Side-chain changes in a minibinder against a phage tail protein

The target is a phage tail component domain protein, or possibly one domain of it. Its site is a largely helical surface, where nonpolar side chains lie alongside loops carrying aspartates.

Target sequence: MHINGKKVGFNKGFNIKPTVKTYRKANKMLIEVLKMSASANRLNAVEVDDPHYTEFVIKSVEDEDKLMEDGIKFLVDLFKLNEKQVEHLEESIPDSNVLANYLSYVIRRIKGQSDEEITLEDKKASVTQKESDPKK

Starting 72-residue minibinder: SALEEAKATVELTLKAIELLFESGMSASRKRSLIRPVIKRIRSILDKIKDQDPEFASAVEAILEAVEAIINS

The two are predicted to dock like this:
């Protein structure tokens, strides 16, 4: 299975051979991506003057830090990156949003979605967000 | 007392700014989250500055430094 790597600085991408272990790790990583997304959405919805606001910030930063740590390890193990490639990966990812989006792409590829299906899914989500968000 | 509660709220809310600032979030997201927090702290400071002007002045200096960094 070939996985595109351009969004994280690898033009040739990666070839992987998924196993049961690969699918289990992808499912665990999906939970972490969803946790970071849920924490971010909760923080966006909380009024700044909410007495628990700082607690929501702490949770969001914790979930983000865990995603970044585990997400990098997941990619290194999946793509069997050497030390130079790990350094390049870490230099090529500017923030947690770019990493989370790439992890979401990789996980969907492992689960059997094609590049075309993922592109259509992402395009559909963008259009729906514009139509359903008249004021934010 | 109401003053002590307001000062504690300001200190806790400054901690939120510190956490956001040190996070791996994008620069754009940090700015969008920190700016309304600064506005909230200033609102609290306006209510208590007559009671503790030295505290209000010290916190305002911190907020100005944070703004300079996130807007650069």
């Amino acid at each position: 299975m070939h996985i595109n790597g351009k969004k994280v600085g690898f033009n040739k991408g990666f070839n992987i051979k998924p196993t049961v272990k690969t699918y289990r790790k992808a499912n665990k990583m999906l939970i972490e991506v969803l946790k970071m997304s849920a924490s971010a959405n909760r923080l966006n919805a909380v009024e700044v003057d909410d007495p628990h606001y700082t607690e929501f910030v702490i949770k969001s930063v914790e979930d983000e830090d865990k995603l970044m740590e585990d997400g990098i390890k997941f990619l290194v193990d999946l793509f069997k990156l050497n030390e130079k490639q790990v350094e390049h990966l870490e230099e090529s990812i500017p923030d947690s949003n770019v990493l989370a989006n790439y992890l979401s792409y990789v996980i969907r590829r492992i689960k059997g979605q094609s590049d075309e299906e993922i592109t259509l899914e992402d395009k559909k989500a963008s259009v729906t967000q514009k139509e359903s968000d008249p004021k934010k | 007392s109401a003053l002590e509660e307001a000062k504690a709220t300001v200190e806790l809310t400054l901690k939120a700014i510190e956490l956001l600032f040190e996070s791996g979030m994008s620069a754009s997201r940090k700015r969008s989250l920190i700016r309304p927090v600064i506005k909230r702290i200033r609102s609290i400071l306006d209510k208590i500055k007559d009671q503790d002007p030295e505290f209000a002045s010290a916190v305002e200096a911190i907020l100005e430094a944070v703004e300079a960094i996130i807007n650069s």

All structures and outcomes here come from computed predictions rather than measurements.

The binder's first helix lies against target Thr54, Val57 and Ile58, and the following loop reaches target Val61, Glu64, Asp95 and Ser96. Its second helix meets target Leu43, Asn44, Val48, Asp49 and Tyr53. Each round changes the reference, the best design so far, and is judged against it. Changes are kept only where stated, and residues belong to the binder unless marked as the target's.

1. What do A16Q and M25N do to the starting design? They are predicted to diminish binding. Ala16, on the first helix, rests against target Thr54 and Val57, while Met25, in the loop, touches target Glu64 and hydrogen-bonds to it through the backbone. The variant cannot be placed reliably, so a poor fit of the polar amides is only an inference.

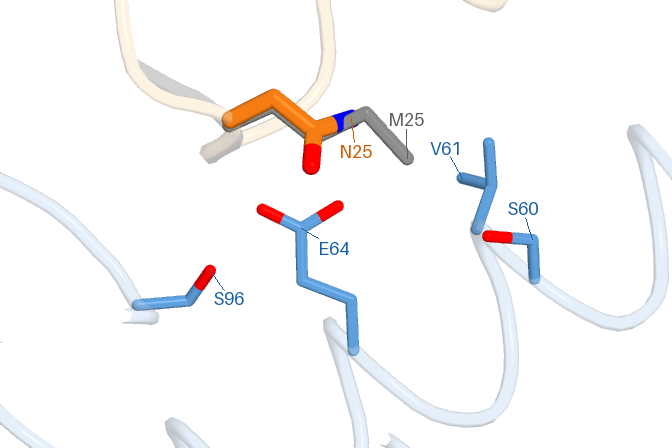
M25N is shown with the old side chain in gray, the new in orange, and target Ser60, Val61, Glu64 and Ser96 in blue. Each close-up shows one of several predicted models, with close polar atoms joined by dashes; the text counts only contacts that most of the models share.

2. How do P36G and A68E fare? Predicted affinity is much higher, and both enter the reference. On the second helix, Pro36 leans on target Val48, whereas Gly36 only grazes target Val48 and Tyr53. Nearby, Val37 gains contact with target Val57, Arg40 meets target Tyr53, and Ser43 hydrogen-bonds to target Asp49. Removing a proline may let the helix settle. Position 68, on the third helix, makes no lasting contact either way, but the two effects are not separated.

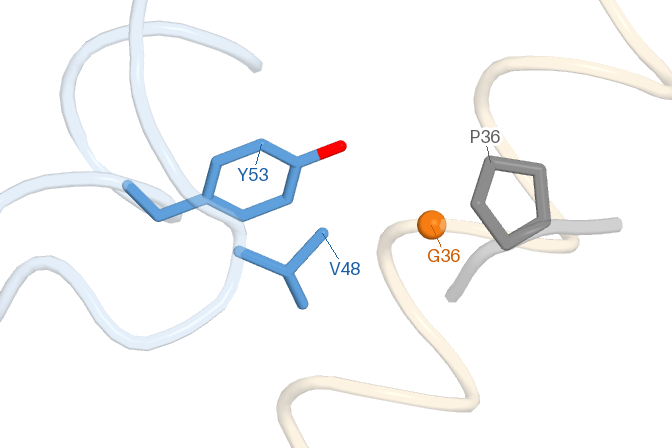
P36G is shown with target Val48 and Tyr53.

3. What follows from V37M and R40Y? The variant is expected to be a much weaker binder. Met37 still meets target Val57. Tyr40 lies against target Val48 and Asp49, but lacks arginine's hydrogen bond to the target Asp49 backbone and its contact with target Tyr53. Ser43 also loses its bond, suggesting poorer anchoring to this acidic loop.

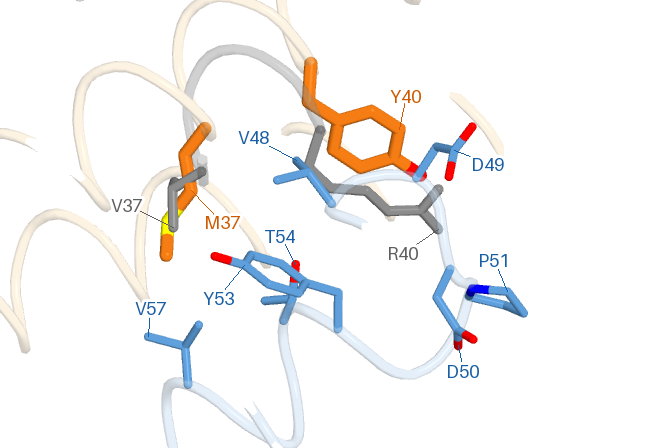
R40Y and V37M are shown with target Val48, Asp49, Tyr53 and Val57.

4. What about A16F with R40V? Predicted affinity is far lower. No dependable arrangement emerges, but phenylalanine may crowd target Val57 and Ile58, which Ala16 skims, and valine cannot reproduce the side-chain hydrogen bond of Arg40.

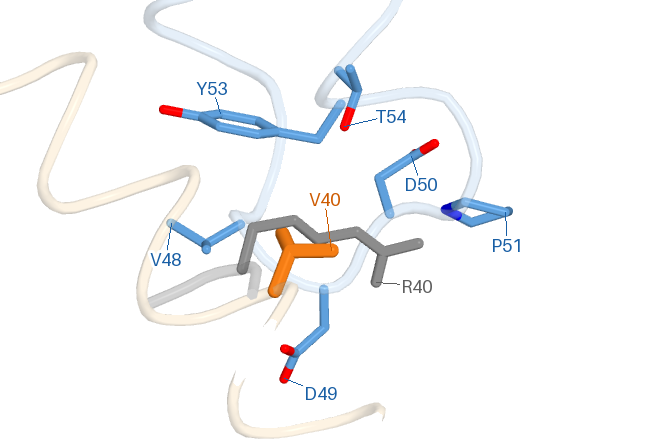
R40V is laid onto the reference's pose, beside target Val48, Asp49 and Tyr53.

5. How do L12V and T13G affect the first helix's fit? They are predicted to diminish binding. Leu12 sits against target Thr54 and Ile58, which valine scarcely reaches, and glycine removes the hydrogen bond from Thr13 to target Thr54. Arg40 and Ser43 also lose their bonds to target Asp49, so the loosening appears to spread.

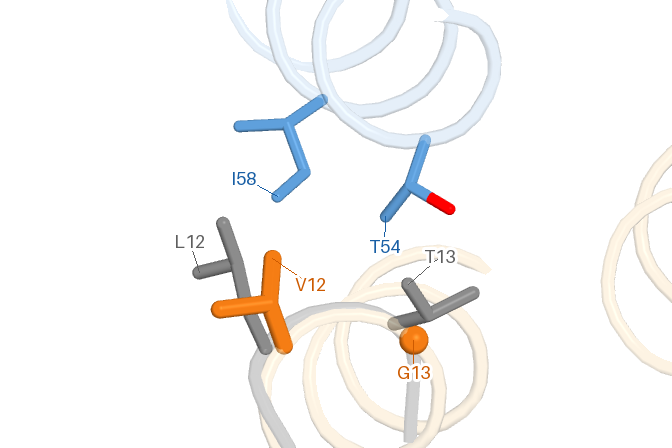
L12V and T13G are shown with target Thr54 and Ile58.

6. What happens with L20A and R29H? Predicted affinity is lower. Leu20, on the first helix, covers target Val57 and Val61, while alanine just brushes the latter. On the second helix, His29 loses the hydrogen bond that Arg29 makes to target Asn44. Either loss of reach could be responsible.

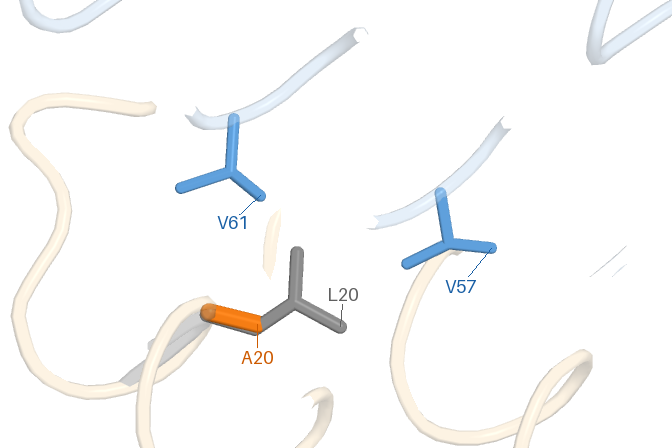
L20A is shown with target Val57 and Val61.

7. Where do L12G and S23N leave the design? A much weaker binder is expected. In the loop, Asn23 replaces serine's faint contacts with hydrogen bonds to target Asp65 and the target Val61 backbone. Gly12, however, gives up leucine's packing against target Thr54 and Ile58, which plausibly outweighs any gain.

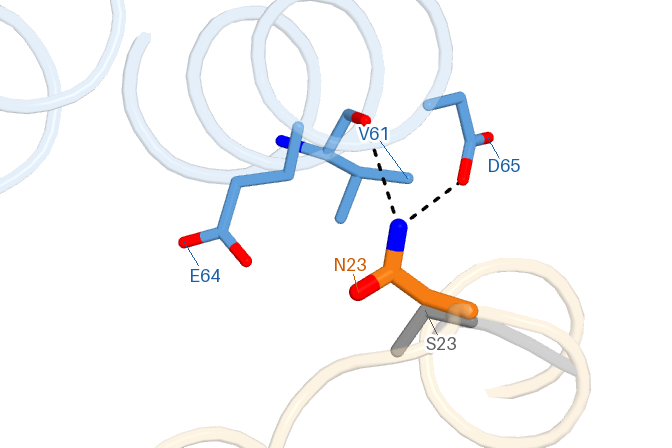
S23N is shown with target Val61, Glu64 and Asp65.

8. And L12V with S23Q? Predicted affinity is much lower. The reference has Leu12 against target Thr54 and Ile58 and Ser23 near target Val61, but the variant's contacts are too uncertain to read. L12V accompanies a smaller loss in round 5, hinting that glutamine adds a cost.

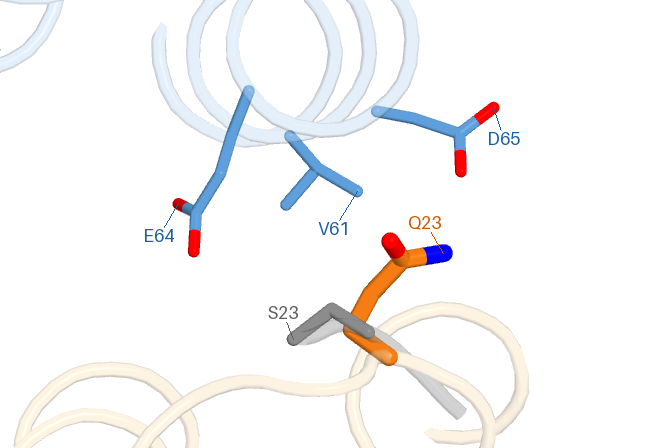
S23Q is shown with target Val61, Glu64 and Asp65.

9. What is the effect of L20G and R40P? The pair is predicted to diminish binding sharply. There is no trustworthy model of the complex. Both changes remove interface side chains, those meeting target Val57 and Val61 and target Val48 and Tyr53, and both could destabilize a helix.

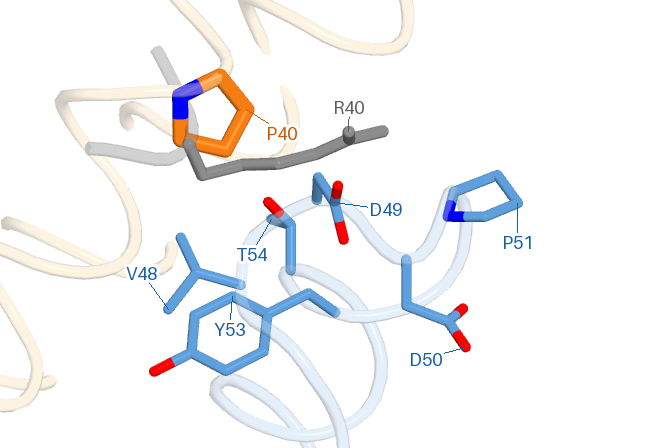
R40P is shown with target Val48, Asp49 and Tyr53.

10. How do L20M and K39R compare with the reference? Predicted affinity is far lower. Met20 keeps target Val57 but loses target Val61, and the Ser43 bond disappears. On the second helix, Arg39 lies closer against target Val48 than lysine does. Leucine's branched shape may suit the two target valines better than methionine's flexible chain.

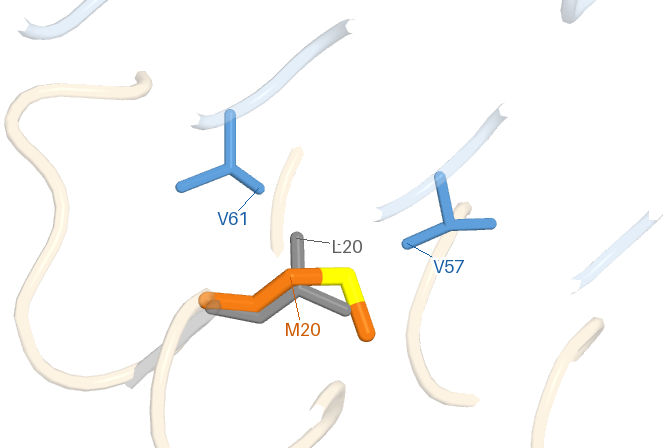
L20M is shown with target Val57 and Val61.

11. What comes of L12I and A16M? This is expected to be a much weaker binder. Met16 spreads over target Thr54, Val57 and Ile58, yet Ile12 loses steady contact, Thr13 leaves target Thr54, and Leu20 leaves target Val61. Added bulk at position 16 may prop the helix away, though isoleucine's shape could also matter.

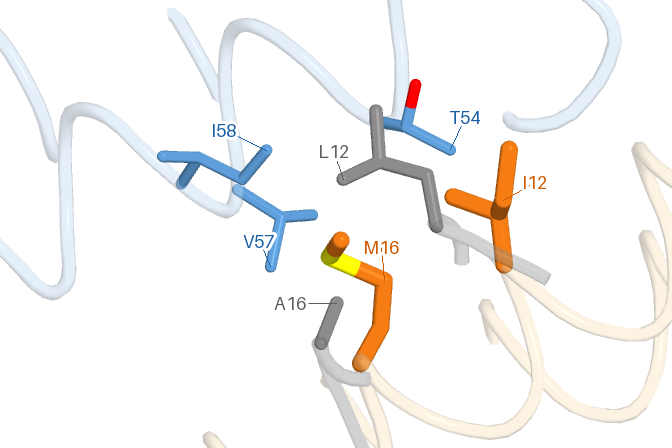
A16M and L12I are shown with target Thr54, Val57 and Ile58.

12. How does the design respond to A16S and R29A? Its predicted affinity is much lower. Ser16, like alanine, touches the target only lightly, but brings a hydroxyl near nonpolar target Val57 and Ile58. Ala29 loses the bond to target Asn44. Both may contribute.

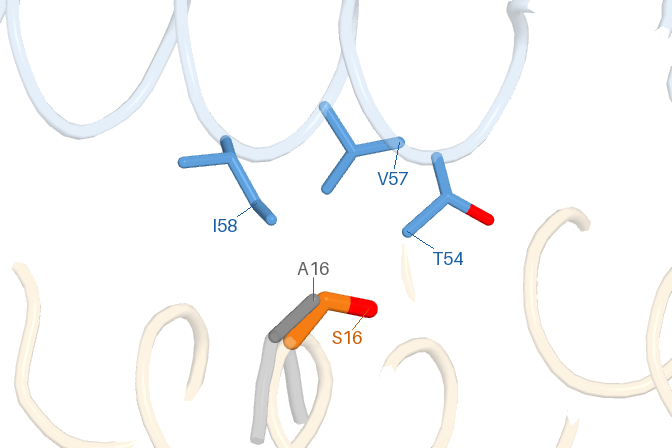
A16S is shown with target Thr54, Val57 and Ile58.

13. What do T13N and V37Y bring? They are predicted to diminish binding greatly. Tyr37 keeps target Val57, adds target Tyr53 and hydrogen-bonds to target Thr54. Meanwhile Asn13 loses threonine's bond to that residue, and Leu12 comes off target Thr54 and Ile58. The large ring may displace the first helix.

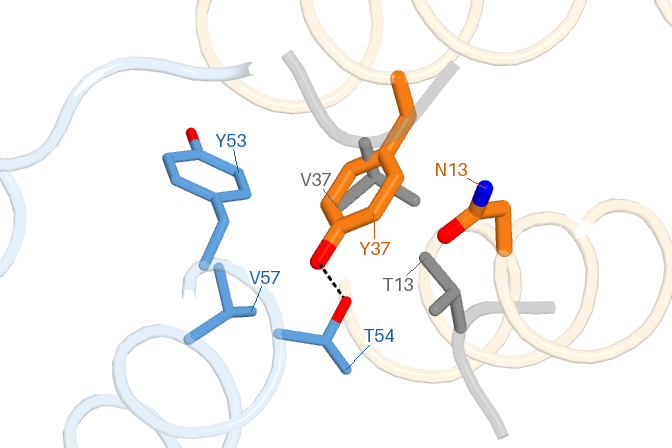
V37Y and T13N are shown with target Tyr53, Thr54 and Val57.

14. What if the changes are V37L and K47R? Predicted affinity is about the same, and the reference stands. Leu37 touches target Tyr53 as well as target Val57, while position 47, farther along the helix, stays off the interface. Arg40 shifts its bonding from the target backbone at Asp49 to Val48, Asp50 and Pro51, and Ser43 loses its bond. Gains and losses may cancel.

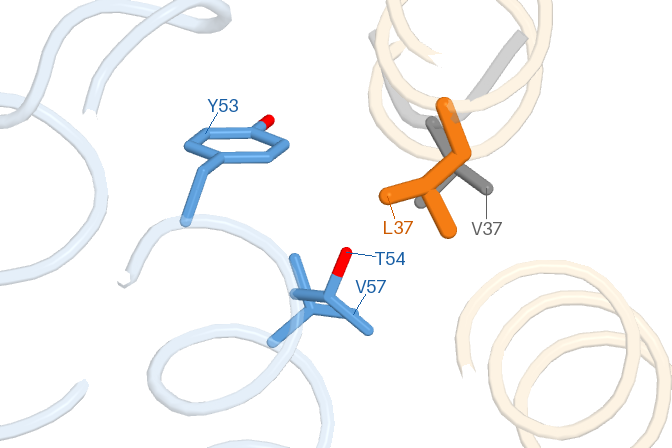
V37L is shown with target Tyr53, Thr54 and Val57.

15. How does the swap of K39R and R40K turn out? Predicted binding is essentially unchanged. Lys40 keeps arginine's contacts with target Val48 and Tyr53 and bonds to the target backbone at Val48 and Asp50, suggesting that either long, positive side chain serves. Arg39 again rests on target Val48, and its tolerance here points toward L20M as the trouble in round 10.

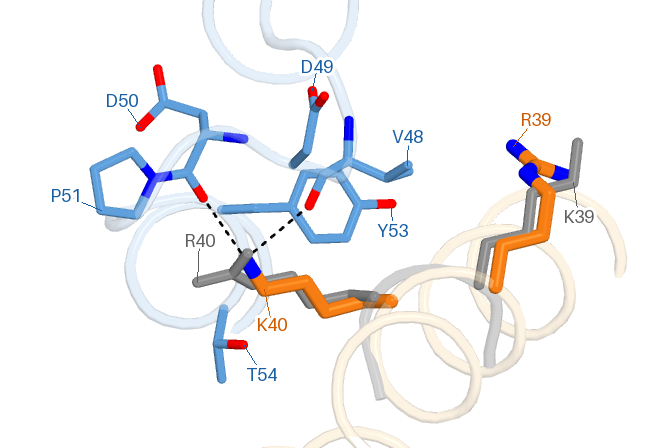
R40K and K39R are shown with target Val48, Asp50 and Tyr53.

16. What results from L19P and L20F? A far weaker binder is expected. In the reference, Leu19 grazes target Val61 and Leu20 covers target Val57 and Val61. The variant's placement is uncertain, but proline may distort the first helix, and phenylalanine may be too bulky.

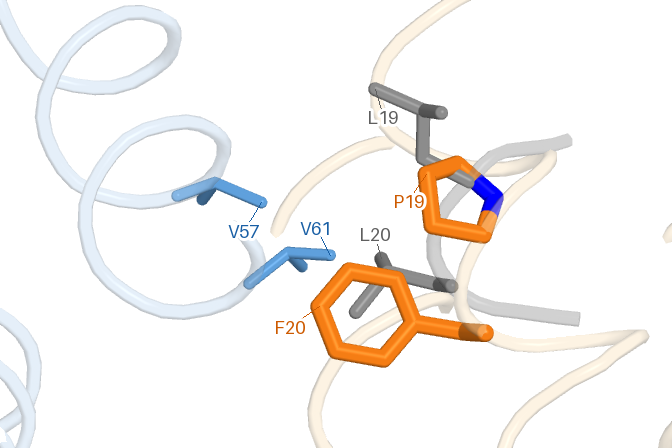
L20F and L19P are laid onto the reference's pose, beside target Val57 and Val61.

17. What do T9D and G36N do? They are predicted to boost binding, and both are kept. Where glycine makes only glancing contact, Asn36 nestles against target Val48 and Tyr53 and hydrogen-bonds to the tyrosine. Arg40 now bonds to target Thr54 and the target backbone at Val48 and Asp50, although the bonds to target Asp49 are lost, as is Val37's packing. Asn36 seems the likelier contributor, but Asp9, on the first helix, newly brushes target Thr54 and cannot be ruled out.

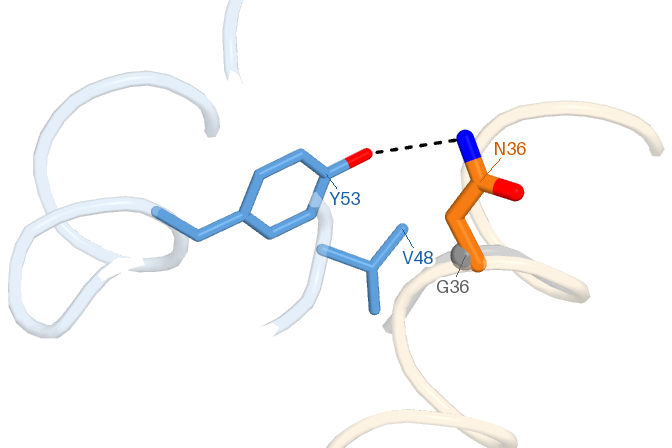
G36N is shown with target Val48 and Tyr53.

The best design comes from round 17 and differs from the start by T9D, P36N and A68E. Its predicted affinity is much higher than the start's, and its interface is modelled with confidence.

Final sequence: SALEEAKADVELTLKAIELLFESGMSASRKRSLIRNVIKRIRSILDKIKDQDPEFASAVEAILEAVEEIINS

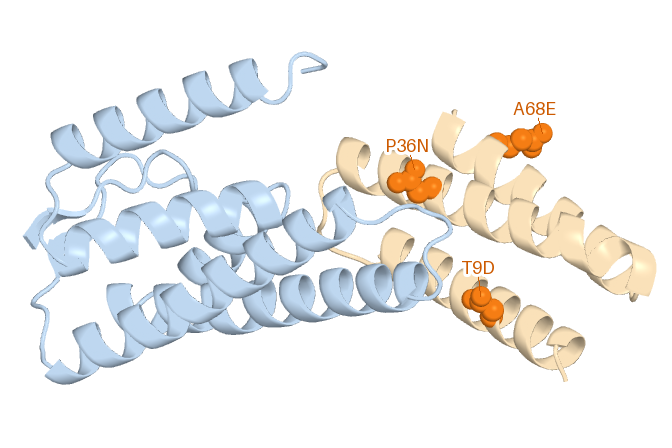
The final complex is shown with the target in pale blue, the binder in pale orange, and side chains that differ from the start as orange spheres.

Because the changes come in pairs, preferences at single positions remain inferences. On the first helix, the predictions favor leucines at 12 and 20 to cover target Thr54, Val57, Ile58 and Val61, a small nonpolar Ala16 between them, and Thr13 bonded to target Thr54. In the loop, they favor keeping Met25 against target Ser60, Val61 and Glu64.

On the second helix, they favor Arg29 reaching target Asn44, asparagine at 36 beside target Tyr53, valine or leucine at 37, and arginine or lysine at 40 to bond with the backbone of the target's acidic loop. They disfavor proline in these helices, bulk at 16, tyrosine at 37 or 40, and shortening or reshaping Leu12 and Leu20, even when new contacts form elsewhere.